Mutating a minibinder against N-formylglutamate amidohydrolase

The starting design is a 64-residue minibinder that lays its first strand alongside a strand of the target, N-formylglutamate amidohydrolase from Erythrobacteraceae. All structures here are modeled, and every binding effect is a prediction drawn from them rather than a measurement.

Target: MPEREKELSLRLHRQFYDQVARRVDEMIEAHGRILVLDVHSYNHRRAGRDAEPDDPQLSPDIDLGATTLDKDIFGGLLERFGDALRSRPLNGRTLEVGTNIRWKDGGHFPEWLHAKYGDAACVITLEYKKVFMDEWGRSADILALQDLREGFLAAVDEARDWLAEHPAPGQAQRKDRMPA

Starting binder: LPAINLLIVFHLEDEDGNKVNVIQPARDGEVRYSLFPDAKSPEAEARMRRLGEDTARWAAAAFS

Backbone model:
């Protein structure tokens, strides 16, 4: 990578992390404990677009990255989020959701955020399989996207319920107060 | 500040390695300041910025 492109890339990287930190600081102040969803997509055809798909058991529709998540505190959140996703349809079948199947190591973003904020922020990484990259399947892509969106919203609802049930220490003494 | 306790970060990448990172919710509804494109050409950057804007609009509608 040429030096100028490296410097630009590093600057964009710092700007992104600075903005994330500012948003998270504000949201923790307002809510006490927050969920961060770190959303990526991955290619289920590692050898290329026209290659045979990877083994389905190693290529779930969604892989949840939870390597750096504190499971003693947030294990229940991860479980409810994942179970909500698994209850949803995708193109006439049930969504396949894995945990740490394709990405067993932590990434820099969730590692950084968990180290900085401790139990005030939980990061769940979602790796969505890219299943409709061809123009041929455009109408099927729309229906799949609707299914994925509905599943995502249902999982968020369950996660928010969990967060309300497990407030940050200190907030537990304010259970009868309205949220901000 | 958002009424919900959820932050979403989208890491969008096309097959050529062009990228856009999106932070949702957007501050004060200004999607421009929640987009961090990193693309290999001005044309690719415009494409990735448009993708990021579409993604941010969907998320804003879904969670606002």

Binder N5, L7, V9 and H11 form backbone hydrogen bonds with target L35, L37 and V39. The binder's second strand lies against target F16, Q19 and R23, and its helix reaches target R149, F152, L153 and V156. Each step mutates the reference, the best design so far, and is compared with it.

1. What's the binding verdict on L6V? Result: Favorable, with stronger binding predicted. On the binder's first strand, leucine touches target L35, L37 and V156, while valine keeps L35 and L37. Binder H11 gains a backbone hydrogen bond to target S41, though those to target H31 disappear. Valine's β-branched shape may suit the paired strand better. L6V becomes the reference.

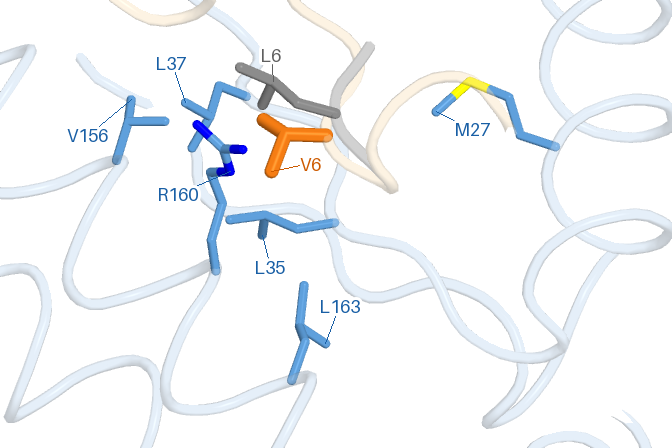
L6V among target L35, L37 and V156, with the old side chain gray, the new one orange and target residues blue. Only one of the repeated predictions is pictured each time, with dashes for its possible hydrogen bonds; the discussion ignores those that don't recur across predictions.

2. Could I23W give the binder a tighter hold on the target? Result: No, a much looser hold is predicted. Isoleucine on the second strand nestles against target F16, Q19 and V20. Tryptophan keeps V20 and reaches target R23 but loses F16 and Q19, suggesting that it is too bulky for this spot. I23 stays.

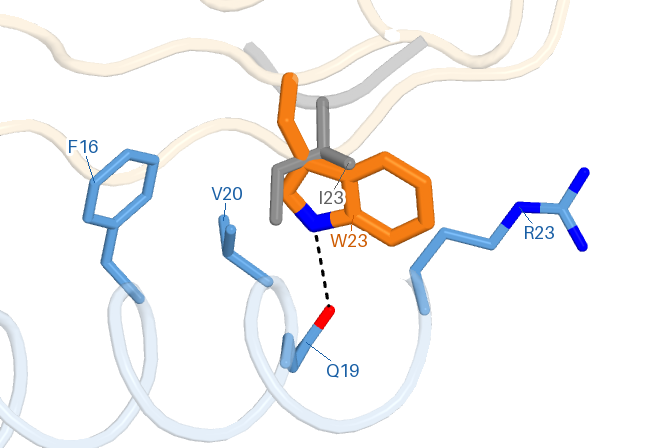
I23W with target F16, Q19, V20 and R23.

3. Is the V9F variant worth pursuing for binding? Result: No, it is predicted to bind far worse. Valine on the first strand meets target F16 and F109. Phenylalanine keeps F109 and the backbone pairing but trades F16 for target V20 and V36, while binder L7 loses its contact with V36. The ring probably crowds its neighbors. V9 stays.

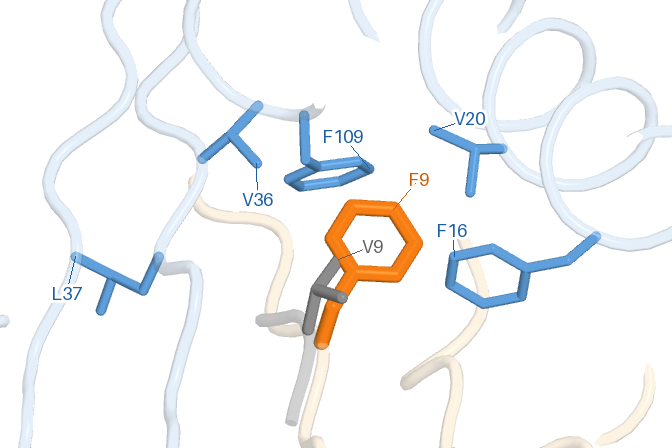
V9F with target F16, V20, V36, L37 and F109.

4. Is binding to the target preserved in the L7K variant? Result: No, predicted binding is reduced. Leucine on the first strand rests against target M27 and V36. Lysine retains M27 and the backbone bonds but loses V36. A charged tip is likely a poor match for this nonpolar patch, and the reference is unchanged.

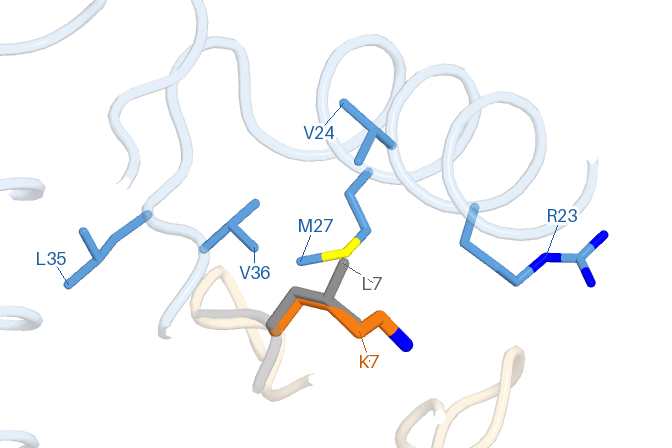
L7K with target M27, L35 and V36.

5. What's the binding verdict on L7V? Result: Indifferent, with no real change predicted. Valine keeps leucine's contacts with target M27 and V36, along with the backbone pairing. Taken with lysine, this suggests that nonpolar character matters more here than length. L7 stays.

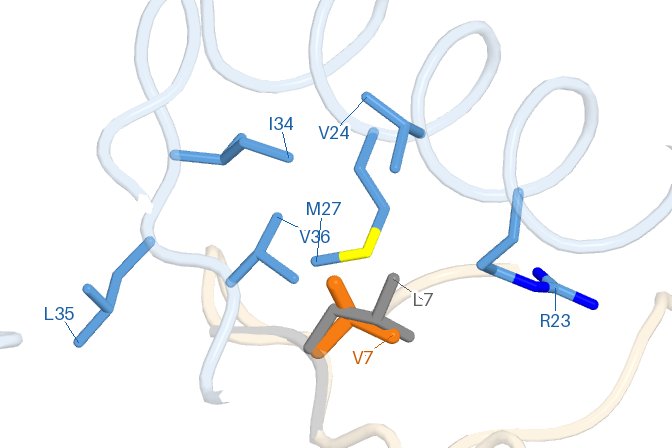
L7V with target V24, M27 and V36.

6. Could T55M give the binder a tighter hold on the target? Result: No, the predicted hold stays similar. Threonine on the binder's helix touches target F132, and methionine does the same. The longer side chain finds no new partner, so T55 remains.

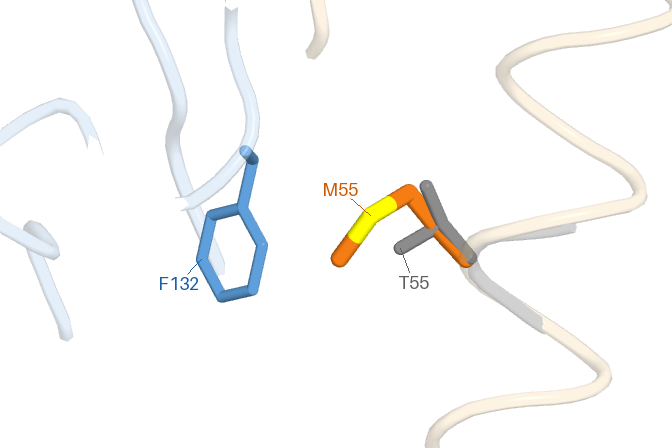
T55M beside target F132.

7. Is the N5I variant worth pursuing for binding? Result: No, it is predicted to bind worse. Asparagine, just before the first strand, touches target H31 and L163. With isoleucine the binder repositions: I5 meets target R23, V24, M27 and V36, and takes over the backbone pairing with L35 and L37 that binder L7 had. Binder A3 moves up to target H31. The strand appears to slip by two residues, perhaps because isoleucine competes for the nonpolar patch. N5 stays.

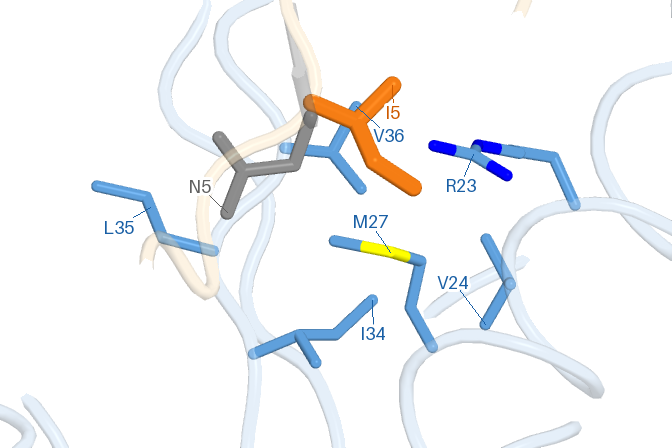
N5I with target R23, V24, M27 and V36, the old binder laid onto the new pose.

8. Is binding to the target preserved in the W58E variant? Result: No, predicted binding is reduced. From the binder's helix, tryptophan contacts target Y128, F132, L148, R149 and F152 and hydrogen-bonds to the backbone of target L145. Glutamate only grazes target W136. A smaller, charged side chain presumably cannot fill this largely hydrophobic pocket, and W58 is kept.

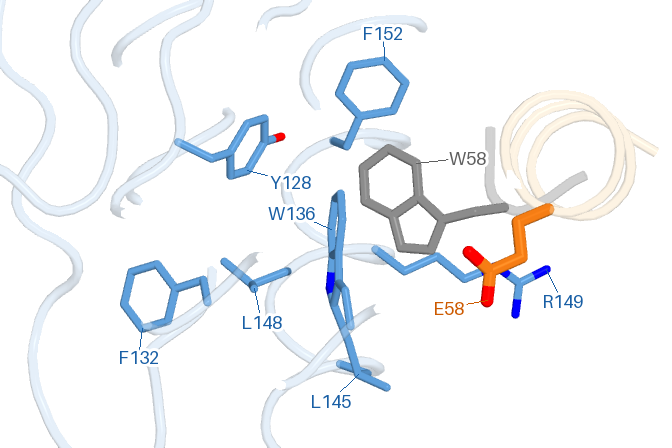
W58E with target Y128, F132, W136, L145, L148, R149 and F152.

9. What's the binding verdict on R47L? Result: Unfavorable, with much weaker binding predicted. This helix arginine has no consistent contact with the target, yet the leucine variant cannot be placed reliably. The contacts do not explain the loss, though an effect on the binder's own fold is possible. R47 stays.

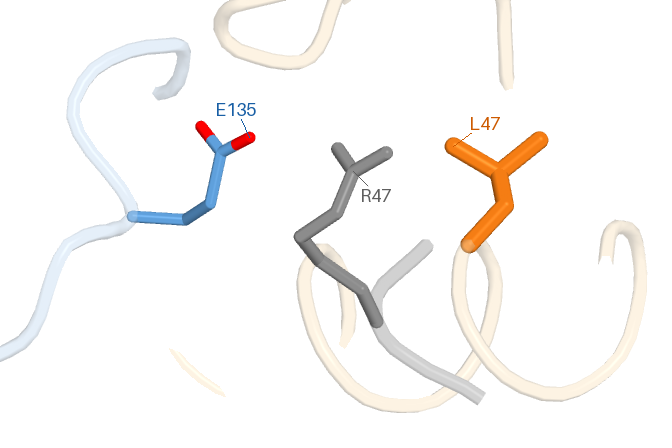
R47L near target E135, the variant laid onto the earlier design's pose.

10. Could I8K give the binder a tighter hold on the target? Result: No, a much looser hold is predicted. Both isoleucine and lysine touch target F152 from the first strand, so contacts alone say little. The likely cost is burying a charge among hydrophobic side chains. I8 stays.

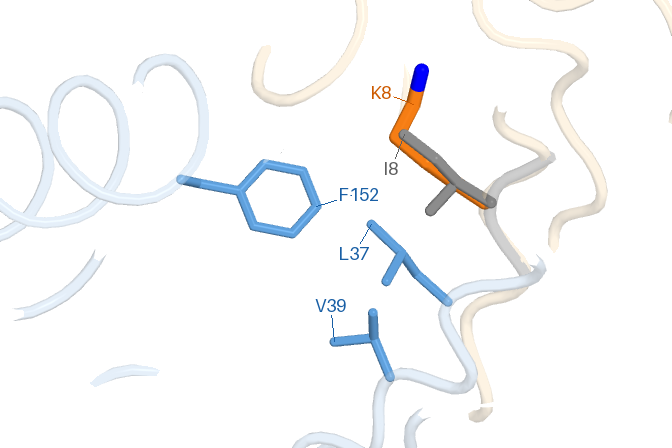
I8K with target L37, V39 and F152.

11. Is the E13P variant worth pursuing for binding? Result: No, it is predicted to bind far worse. Glutamate, late in the first strand, shares a backbone hydrogen bond with target S41. With proline, no dependable binding arrangement emerges. Proline lacks an amide hydrogen and constrains the backbone, either of which could disrupt the pairing. E13 stays.

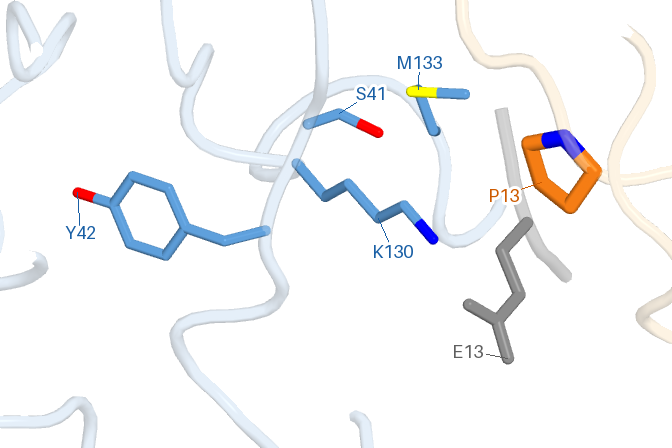
E13P with target S41, Y42, K130 and M133.

12. Is binding to the target preserved in the P25Y variant? Result: Preserved and improved, according to the prediction. Proline and tyrosine both touch target R23 from the second strand, and binder I8 now also reaches target L37. An aromatic ring may lie better against arginine, or removing proline may ease the strand. The reference becomes L6V/P25Y.

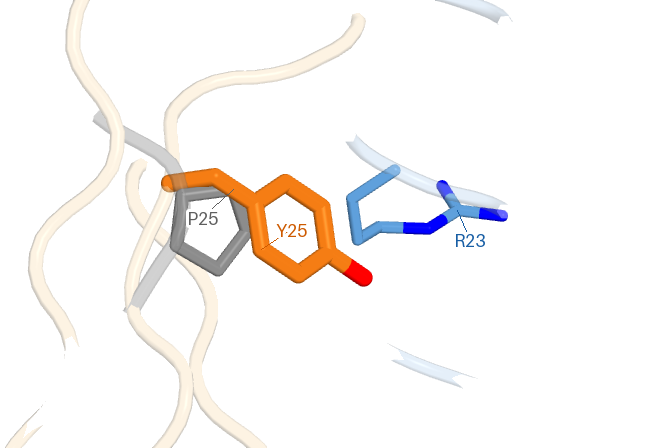
P25Y beside target R23.

13. What's the binding verdict on D38N? Result: Indifferent, with predicted binding about the same. Aspartate on the binder's third strand hydrogen-bonds to target S9 and touches target L12. Asparagine keeps only the L12 contact, so the bond and the charge seem to contribute little. The mutation is not carried forward.

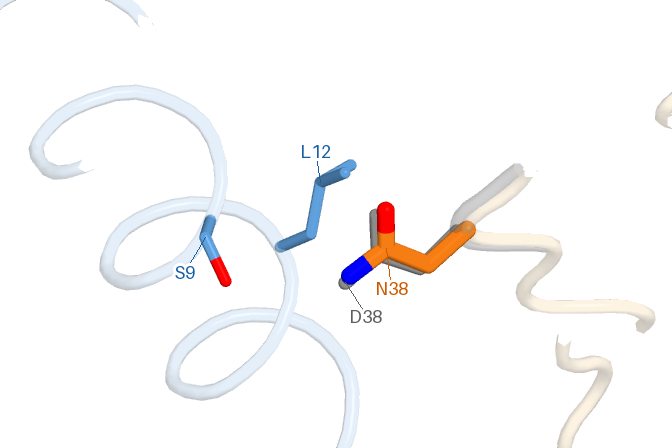
D38N with target S9 and L12.

14. Could V6I give the binder a tighter hold on the target? Result: No, a similar hold is expected. Valine in this reference touches target L35 and R160, and isoleucine adds L37 without clear benefit. Both are β-branched, which fits the idea that shape counts for more than reach here. V6 stays.

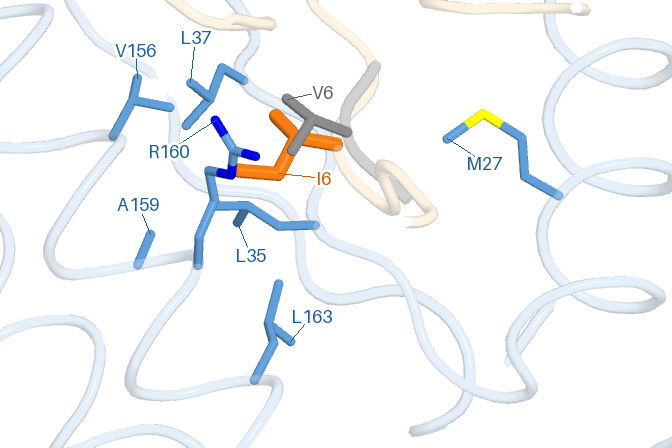
V6I with target L35, L37 and R160.

15. Is the Y25F variant worth pursuing for binding? Result: Not for binding, which is predicted to be about the same. Phenylalanine lies against target R23 as tyrosine does, so the hydroxyl appears dispensable. Y25 stays.

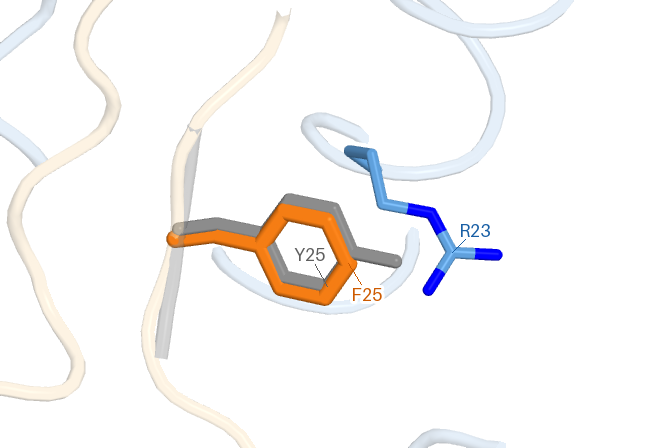
Y25F beside target R23.

16. Is binding to the target preserved in the A62D variant? Result: Yes, predicted binding is essentially preserved. Alanine near the end of the helix touches target V156, and its backbone hydrogen-bonds to target R160. Aspartate makes no lasting contact, while the backbone of binder L1 picks up R160. This edge of the interface seems adaptable. A62 stays.

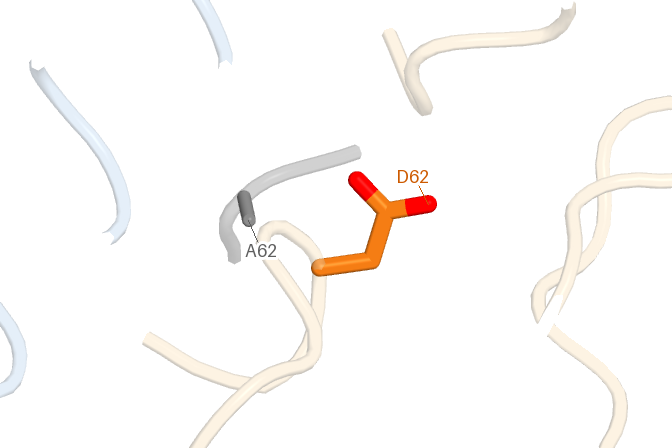
A62D, the old binder laid onto the new pose, with no target residue close enough to be drawn.

The best design overall is L6V/P25Y. It has a confidently modeled interface and is predicted to bind far better than the start.

Final binder: LPAINVLIVFHLEDEDGNKVNVIQYARDGEVRYSLFPDAKSPEAEARMRRLGEDTARWAAAAFS

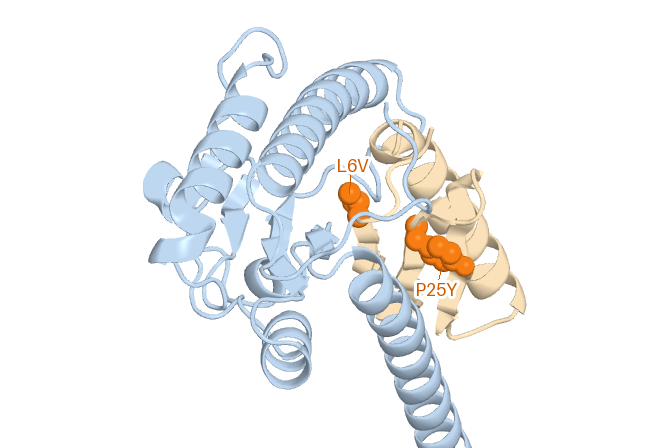
The final complex, with the target pale blue, the binder pale orange and the side chains that differ from the start as orange spheres.

For this target, the predictions favor a binder strand paired in register with target L35, L37 and V39. Along it, they favor valine or isoleucine at binder position 6, leucine or valine at 7, isoleucine at 8 against target F152, and compact valine at 9 against target F16 and F109. Beyond that strand, they favor isoleucine at binder position 23 beside target F16, an aromatic ring at 25 against target R23, and tryptophan at 58 in the pocket around target F132 and F152. Binder positions 38, 55 and 62 tolerate the substitutions tried.

The predictions argue against lysine at binder positions 7 and 8, glutamate at 58, large rings at 9 and 23, isoleucine at 5 and proline at 13. They also favor keeping binder R47, even though it has no steady partner on the target.